# Notebook: a nanobody against a VapC-family toxin

The surface under study is a patch of helices and loops on the target, a type II toxin-antitoxin system VapC family toxin from *Prosthecobacter* sp. The binder is a nanobody that covers this patch with all three of its CDR loops and a few framework residues. Structures and outcomes alike come from a structure prediction model and its confidence in the interface; none are measured.

Target sequence: MKPYADTNFLTAFYSGGIHATQAERLIQQKATEGGGPIAVTFLTRMEVINSFQQQVYFTRNGVPGVHASPEAAMLEEALFLDDLRDGTFVHLMRIEDETLATVFEELVHRHTIKHGFRAYDSMHVASALILGCDTFWSFDTKARKLAELEGLKVN

Starting nanobody, the first parent sequence: QVQLVESGGGSVQAGGSLRLSCAASGYIDSIYVMAWFRQAPGKGDERVAVIRPLSGFKNYADSVKGRFTISQDNAKNTVYLQMNSLKPEDTALYYCASLEYIEDDGSYLNWGQGTQVTVSS

Computed backbone of the complex, before any changes:
């Protein structure tokens, strides 16, 4: 299989949250299949880095069920960046801007009026399609729904 | 809260081997990352090796790849760092760290106090 992992999935993997066990199992299964690294787009890299600091913000602002120390967030980010530098588990892939925009706009025109998808949902699914992925990994119900509508398998 | 205790440090000649241990106690089921760091005199901290206990996924600093191996013994709640082909530049205070997630409370980073490794030429 060739999975695409969105920001939600990668954050769960690195942060140890309630989806961490499923994320770890899916990664372990992919590793036994001998597949190449998971592609991380420039958008995904930016979003994952931001997400670690968002957890600290939510904790400081009393959001229920969210507790992250600044020190934990910094180590999680460092581990993610180390893995990108190493390139054997995740590696940075660039998508040409006009190609992404074209596929994104097709998804918006096909689906957003009916389902209310957010832009980043469509950006991630567009990226998965452009990269030739057959599977979409996310814990976000909306993102998985869009992926299914486009013929991707989901977790 | 997780507590970490390192052991196994000492002095060896270049080319020698040592095995460090990091024993974890407390809410050990909540640990999702264990890591070894080192601090050499006059240098900043270096992340040496990382293991994710659930999946067994491992990562190493380039400076130690092929020489050091991180491993775990879940029955003893202990993580090991096997250090082979030691060099004088491996001389440092070695300490472990853990990332833990406690349901309804969040993520925490904990540090051990460290164990000294000295490699003589």
């Amino acid at each position: 299989m060739k999975p695409y992992a969105d920001t939600n999935f990668l954050t769960a993997f690195y942060s140890g949250g309630i989806h961490a066990t499923q994320a770890e199992r899916l990664i372990q299964q992919k590793a036994t299949e001998g597949g190449g690294p998971i592609a991380v787009t420039f958008l995904t890299r930016m979003e994952v880095i931001n997400s670690f600091q968002q957890q600290v913000y939510f904790t400081r602002n009393g959001v229920p069920g969210v507790h992250a120390s600044p020190e934990a967030a910094m180590l999680e980010e460092a581990l993610f960046l180390d893995d990108l530098r190493d390139g054997t588990f995740v590696h940075l892939m660039r998508i040409e801007d006009e190609t992404l925009a074209t596929v994104f706009e097709e998804l918006v025109h096909r689906h957003t009026i009916k389902h209310g998808f957010r832009a980043y949902d469509s950006m991630h699914v567009a990226s998965a399609l452009i990269l030739g992925c057959d599977t979409f990994w996310s814990f976000d119900t909306k993102a998985r729904k869009l992926a299914e509508l486009e013929g991707l398998k989901v977790n | 809260q997780v507590q970490l205790v390192e052991s196994g440090g000492g002095s060896v000649q270049a080319g020698g081997s040592l095995r460090l241990s990091c024993a974890a106690s407390g809410y050990i089921d909540s640990i999702y990352v264990m890591a070894w760091f080192r601090q050499a005199p006059g240098k900043g901290d270096e992340r040496v090796a990382v293991i994710r206990p659930l999946s067994g996924f491992k990562n190493y600093a380039d400076s130690v790849k092929g020489r050091f191996t991180i491993s775990q013994d879940n029955a003893k709640n202990t993580v090991y760092l096997q250090m082979n082909s030691l060099k004088p530049e491996d001389t440092a205070l070695y300490y472990c760290a853990s990332l833990e997630y406690i349901e309804d409370d969040g993520s925490y980073l904990n540090w051990g106090q460290g164990t000294q490794v000295t490699v003589s030429s």

Residues are counted straight along each chain, not by an antibody numbering scheme.

The target's patch is notably acidic. E24, E71, E76, D82, D83 and D86 all lie on its helices, with greasy spots between them at F13, L75, A78 and L79. A loop from G65 to S69 borders one side, S15 to G17 form another loop, and F89 sits in a third.

The nanobody meets the acids with R47 and K65 from its framework, R52, S55 and N59 from CDR2, and Y32 from CDR1. V33, V50 and L99 cover the greasy helix positions, F57 rests on the target's F89, and L109 in CDR3 lies against the target's E71.

## Mutant L54->S/D105->I

The binder's L54, in CDR2, packs on the target's T21 and E24. D105, in CDR3, only grazes the target's H67. The mutations make the first side chain small and polar and the second greasy.

The mutant ranks far worse than the parent sequence, which is kept. S54 now just brushes E24, I105 touches H67 no more than D105 did, and S107 loses its hydrogen bond to the backbone of S15. Serine is probably too small to fill leucine's place, though D105->I may share the blame.

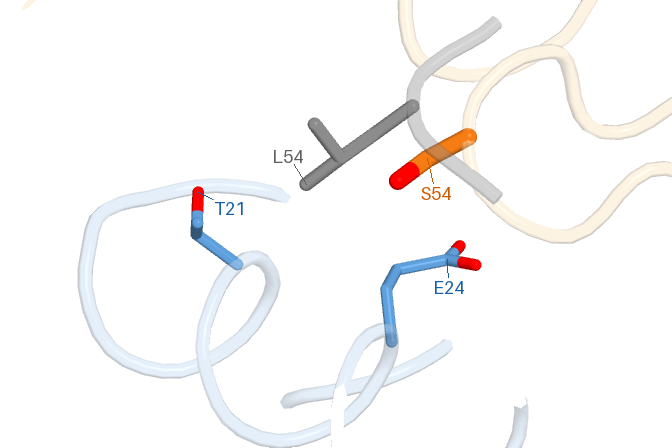
Close-up of L54->S near target residues T21 and E24, with the old side chain in gray, the new one in orange and the target's residues in blue. In every panel, a dashed line is a polar contact in that particular model; the text follows the consensus of the predictions, so the two can differ.

## Mutant R52->S/Y108->F

R52 in CDR2 forms a salt bridge with the target's E24, packs on F13 and E24, and hydrogen-bonds to the backbone of F13. Y108 in CDR3 makes only light contact with the target's S69 and A72. The mutations replace the arginine with a short neutral residue and strip the hydroxyl from the tyrosine.

Predicted binding is far weaker, and the parent sequence stays. The model settles on no reliable placement, so there are no new contacts to compare. Serine cannot carry the positive charge that faces E24, which likely matters here, but the pair is not separated.

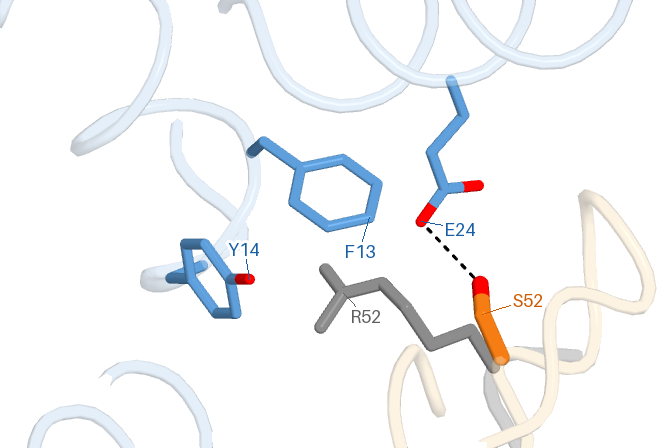
Close-up of R52->S near target residues F13, Y14 and E24.

## Mutant Y32->D/L109->F

Y32 in CDR1 packs on the target's S15 and G16, and hydrogen-bonds to E76 and to the backbone of S15. L109 in CDR3 packs on E71. One mutation puts an acid in place of the tyrosine; the other enlarges the greasy side chain.

The mutant scores far below the parent sequence, which carries on unchanged. Again the complex is not predicted with any confidence. An aspartate at position 32 would bring negative charge toward the target's E76, a plausible source of repulsion, while the part played by F109 is unknown.

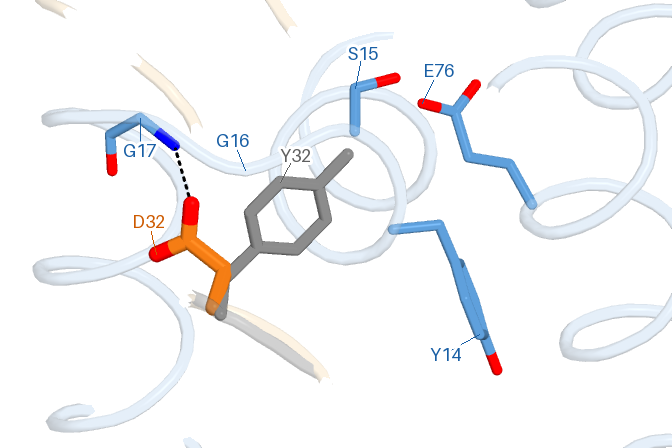
Close-up of Y32->D near target residues Y14, S15, G16, G17 and E76.

## Mutant S55->N/L109->H

S55 in CDR2 hydrogen-bonds to the target's E24 and packs on it, and its backbone hydrogen-bonds to Q28. L109 still packs on E71. The mutations bring in a larger polar side chain at 55 and a polar ring at 109.

This mutant is predicted to bind far more weakly, so the parent sequence is retained. No dependable interface emerges to inspect. Asparagine can still hydrogen-bond, so its extra bulk may be the difficulty at 55, but the loss of leucine at 109 could equally be involved.

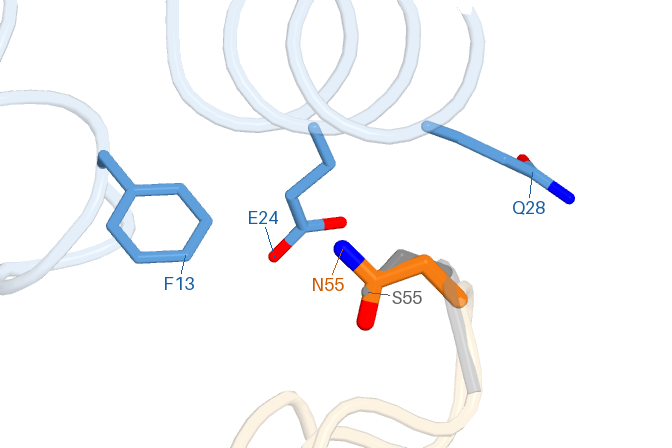
Close-up of S55->N near target residues F13, E24 and Q28.

## Mutant S55->D/Y108->L

The same S55, with its contacts to the target's E24 and Q28, now becomes an acid. Y108, lightly touching S69 and A72, becomes a leucine.

The mutant ranks far lower, and the parent sequence remains in place. The whole binder shifts on the target, and neither D55 nor L108 keeps a steady contact. Y32 leaves S15 and G16 for the backbone of Y14, R52 forms a salt bridge with the target's D83, and L54 packs on F13. Aspartate is both bulkier than serine and negatively charged, a likely poor match for a spot beside E24.

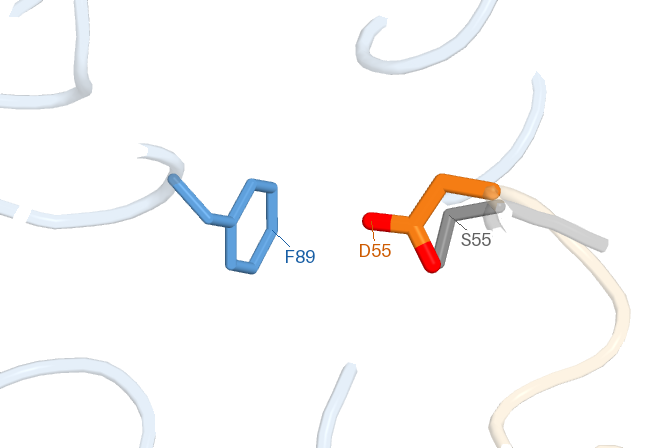
Close-up of S55->D near target residue F89, with the old binder laid onto the new pose.

## Mutant L54->I/L109->V

L54 packs on the target's T21 and E24, and L109 on E71. Both mutations keep a greasy side chain: isoleucine has leucine's size but branches closer to the backbone, and valine is slightly smaller.

Predicted binding is stronger, and this mutant becomes the new parent sequence. I54 packs on E24, while V109 reaches both E71 and A72. The framework residue W111 now packs on E71 and hydrogen-bonds to it, although S107 loses its bond to the backbone of S15. The slimmer valine may let W111 closer to the target, but the two mutations are not tested apart.

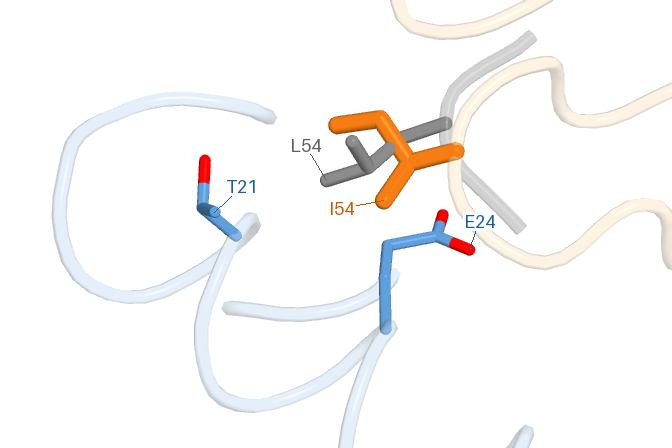
Close-up of L54->I near target residues T21 and E24.

## Mutant R52->H/S107->T

In the current parent, R52 keeps its salt bridge with the target's E24 and its bond to the backbone of F13, and packs on F13, Y14 and E24. S107 in CDR3 pairs backbone to backbone with H67. The mutations install a shorter ring at 52 and add a methyl group at 107.

The mutant ranks worse than the parent sequence, which is kept. H52 still packs on F13 and Y14 and hydrogen-bonds to E24, but the salt bridge and the bond to F13's backbone are gone. T107 keeps its pairing with H67 and adds hydrogen bonds to S69. Those extra bonds evidently don't make up the difference; a histidine, usually neutral, is probably a weaker partner for E24.

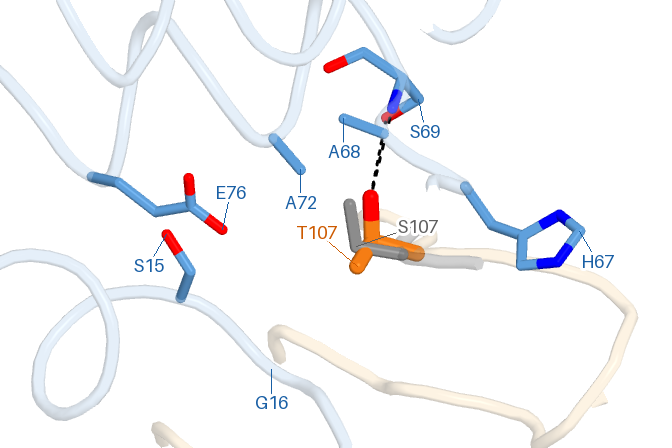
Close-up of S107->T near target residues S15, G16, H67, A68, S69, A72 and E76.

## Mutant R52->M/V109->I

R52 has the same contacts as before, and V109 packs on the target's E71 and A72. Methionine is long like arginine but uncharged; isoleucine is a little larger than valine.

The mutant scores far below the parent sequence, which stays. The model finds no trustworthy way to dock it. Since methionine keeps much of the length but none of the charge, the result fits a need for a positive group near E24, with V109->I as a possible contributor.

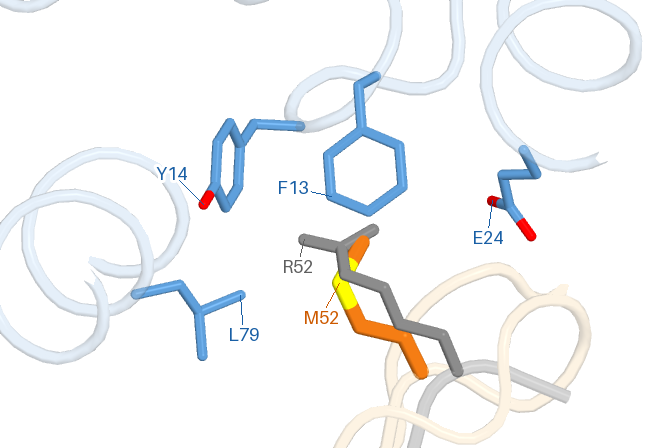
Close-up of R52->M near target residues F13, Y14, E24 and L79.

## Mutant F57->R/G106->L

F57 in CDR2 packs on the target's D83 and F89. G106 in CDR3 barely meets H67. The mutations offer a positive charge to an acidic neighborhood and a greasy side chain to the loop.

Predicted binding is weaker, and the parent sequence is unchanged. On paper the contacts look good: R57 forms a salt bridge with D83 and still packs on F89, L106 packs on H67 and A68, and S107 gains a backbone pairing with S69. The backbone of S55, however, loses its hydrogen bond to E24. The contacts don't clearly explain the result.

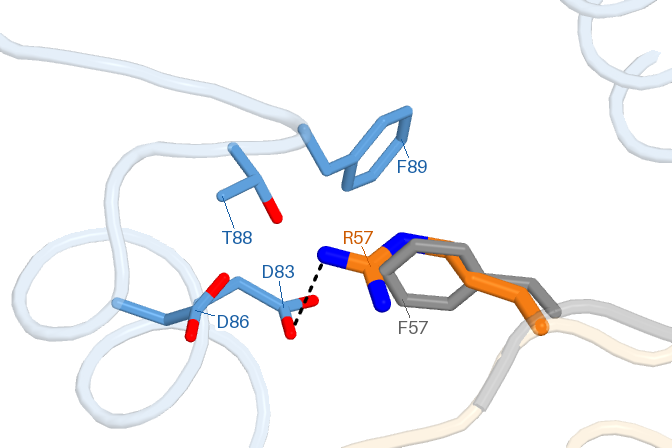
Close-up of F57->R near target residues D83, D86, T88 and F89.

## Mutant I102->Q/D105->A

I102 in CDR3 has no steady contact with the target, and D105 only grazes H67. One mutation swaps a greasy side chain for a polar one; the other removes a charge.

The mutant ranks higher, and it replaces the parent sequence. Q102 remains without a steady contact and A105 still just touches H67, but S107 now pairs backbone to backbone with S69 as well as H67. The two mutated side chains do little at the interface themselves, so any benefit may come through the shape of the loop.

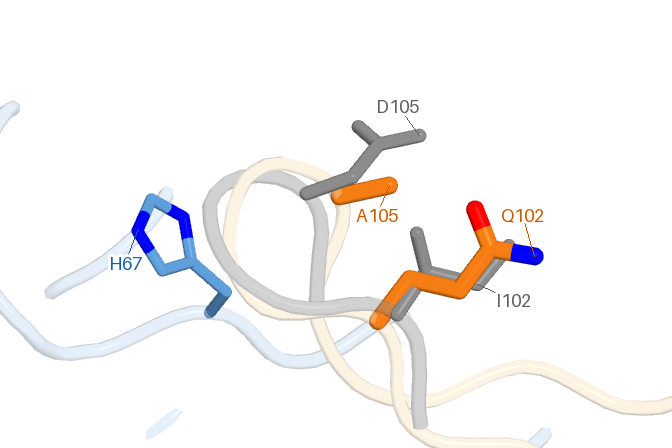
Close-up of D105->A/I102->Q near target residue H67.

## Mutant F57->L/E103->G

F57 now packs on the target's I27, A31 and F89. E103 in CDR3 lightly touches H67. The mutations trade an aromatic ring for a smaller greasy side chain and remove a charged side chain altogether.

This mutant is predicted to bind more tightly and becomes the parent sequence. L57 packs on F89 alone and G103 has no steady contact, while the backbone of I54 gains a hydrogen bond to Q28. Leucine keeps the greasy match to F89, but the side-chain contacts shrink overall and don't account for the improvement.

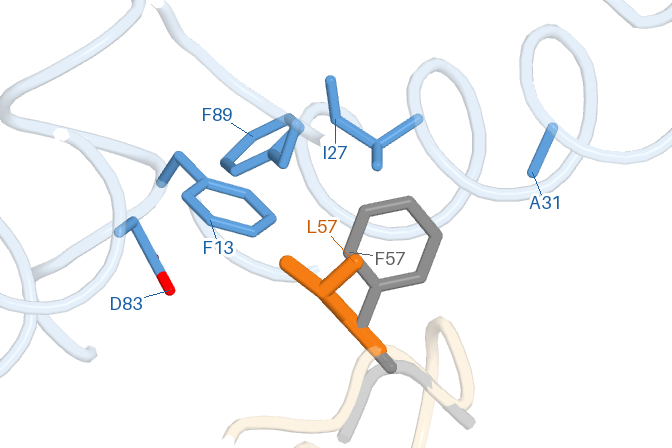
Close-up of F57->L near target residues F13, I27, A31, D83 and F89.

## Mutant I54->W/S107->D

I54 packs on the target's T21 and E24, with its backbone bonded to Q28. S107 pairs with H67 and S69 through its backbone and packs on A68. The mutations bring in a very large aromatic side chain and a negative charge.

The mutant ranks far worse, so the parent sequence holds. W54 keeps only T21. D107 hydrogen-bonds to S69 and packs on A72, but sits close to the like-charged E76. Farther off, R47 also bridges to D86, while K65 loses its salt bridge there, V50 leaves L79 and W111 leaves E71. Tryptophan's bulk and aspartate's charge are both plausible causes.

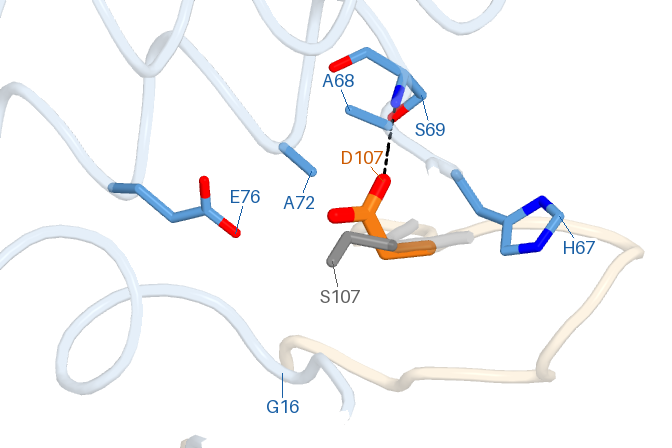
Close-up of S107->D near target residues G16, H67, A68, S69, A72 and E76.

## Mutant R52->I/L99->Y

R52 holds E24 and F13 as before. L99 in CDR3 packs on the target's A72 and L75. The mutations put a greasy, uncharged residue at 52 and a larger ring with a hydroxyl at 99.

Predicted binding is far weaker, and the parent sequence is kept. No firm pose results. Isoleucine cannot form arginine's salt bridge, and tyrosine may be too large for leucine's place; the pair leaves the two effects entangled.

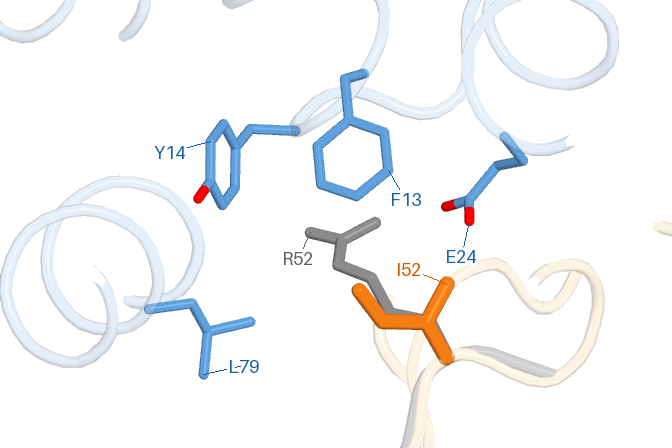
Close-up of R52->I near target residues F13, Y14, E24 and L79, with the mutant laid onto the earlier design's pose.

## Mutant I54->H/N59->H

I54 has its usual contacts with T21, E24 and Q28. N59 in CDR2 hydrogen-bonds to the target's D83. Both positions receive a histidine.

The mutant scores far below the parent sequence, which stays. H54 scarcely reaches E24, and H59 packs on D82 and D86 but loses the bond to D83. The backbone of D104 gains a hydrogen bond to H67. A polar ring is probably a poor substitute for the greasy I54.

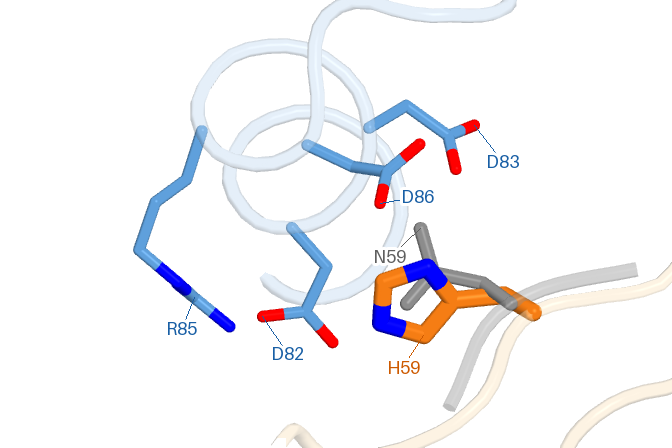
Close-up of N59->H near target residues D82, D83, R85 and D86.

## Mutant L57->N/N59->L

L57 packs on the target's F89, and N59 hydrogen-bonds to D83. The mutations make 57 polar and 59 greasy.

The mutant ranks far lower, and the parent sequence is retained. N57 has only faint contact with F13 and F89. L59 packs on D82, D83 and D86 but cannot hydrogen-bond to them through its side chain. Y101 also packs on H67, and D104's backbone bonds to it. Polarity seems to be on the wrong side of the pair: a polar residue faces F89 and a greasy one faces the acids.

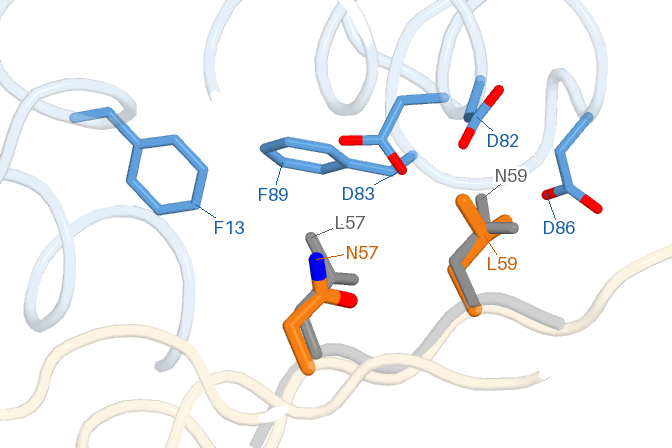
Close-up of N59->L/L57->N near target residues F13, D82, D83, D86 and F89.

## The best design

The best design is the parent sequence that stands after F57->L/E103->G. Relative to the start it carries L54->I, F57->L, I102->Q, E103->G, D105->A and L109->V. It ranks far better than the starting nanobody, and its interface is predicted with confidence.

Final sequence: QVQLVESGGGSVQAGGSLRLSCAASGYIDSIYVMAWFRQAPGKGDERVAVIRPISGLKNYADSVKGRFTISQDNAKNTVYLQMNSLKPEDTALYYCASLEYQGDAGSYVNWGQGTQVTVSS

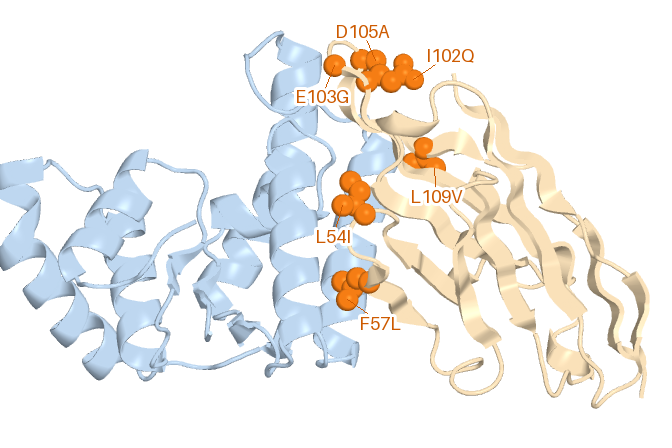
The whole final complex, with the target in pale blue, the binder in pale orange, and the side chains that differ from the start as orange spheres.

## What this target wants from a binder

The predictions favor a positive, arginine-like side chain at position 52, facing the target's E24 and F13. Serine, methionine and isoleucine there all come with far worse ranks, and histidine with a smaller loss, though each has a partner mutation. Next to it, position 55 favors small, neutral serine; both asparagine and aspartate accompany large losses.

Position 54 favors a mid-sized greasy side chain against T21 and E24. Isoleucine appears in a better mutant, while serine, histidine and tryptophan appear in far worse ones. Position 57 favors a greasy partner for F89, with leucine in the best design; arginine and asparagine don't do well. Position 59 favors asparagine, which can hydrogen-bond to D83.

In CDR3, valine at 109 suits the surface by E71 and A72, whereas phenylalanine, histidine and isoleucine all occur in far worse mutants. Serine at 107 pairs through its backbone with H67 and S69, and neither threonine nor aspartate improves on it. L99 and, in CDR1, Y32 are each changed only once, in mutants that rank far worse, so keeping them is the cautious choice. R47 and K65 are never mutated, but their salt bridges with D82 and D86 suit this acidic patch.

The main thing to avoid is added negative charge facing the target's acids, as at 32, 55 and 107. Extra contacts alone are also a poor guide: R57 and T107 both gain bonds in mutants that rank worse. Because every mutant changes two positions at once, these preferences remain inferences, and whether any of these designs really binds is unknown.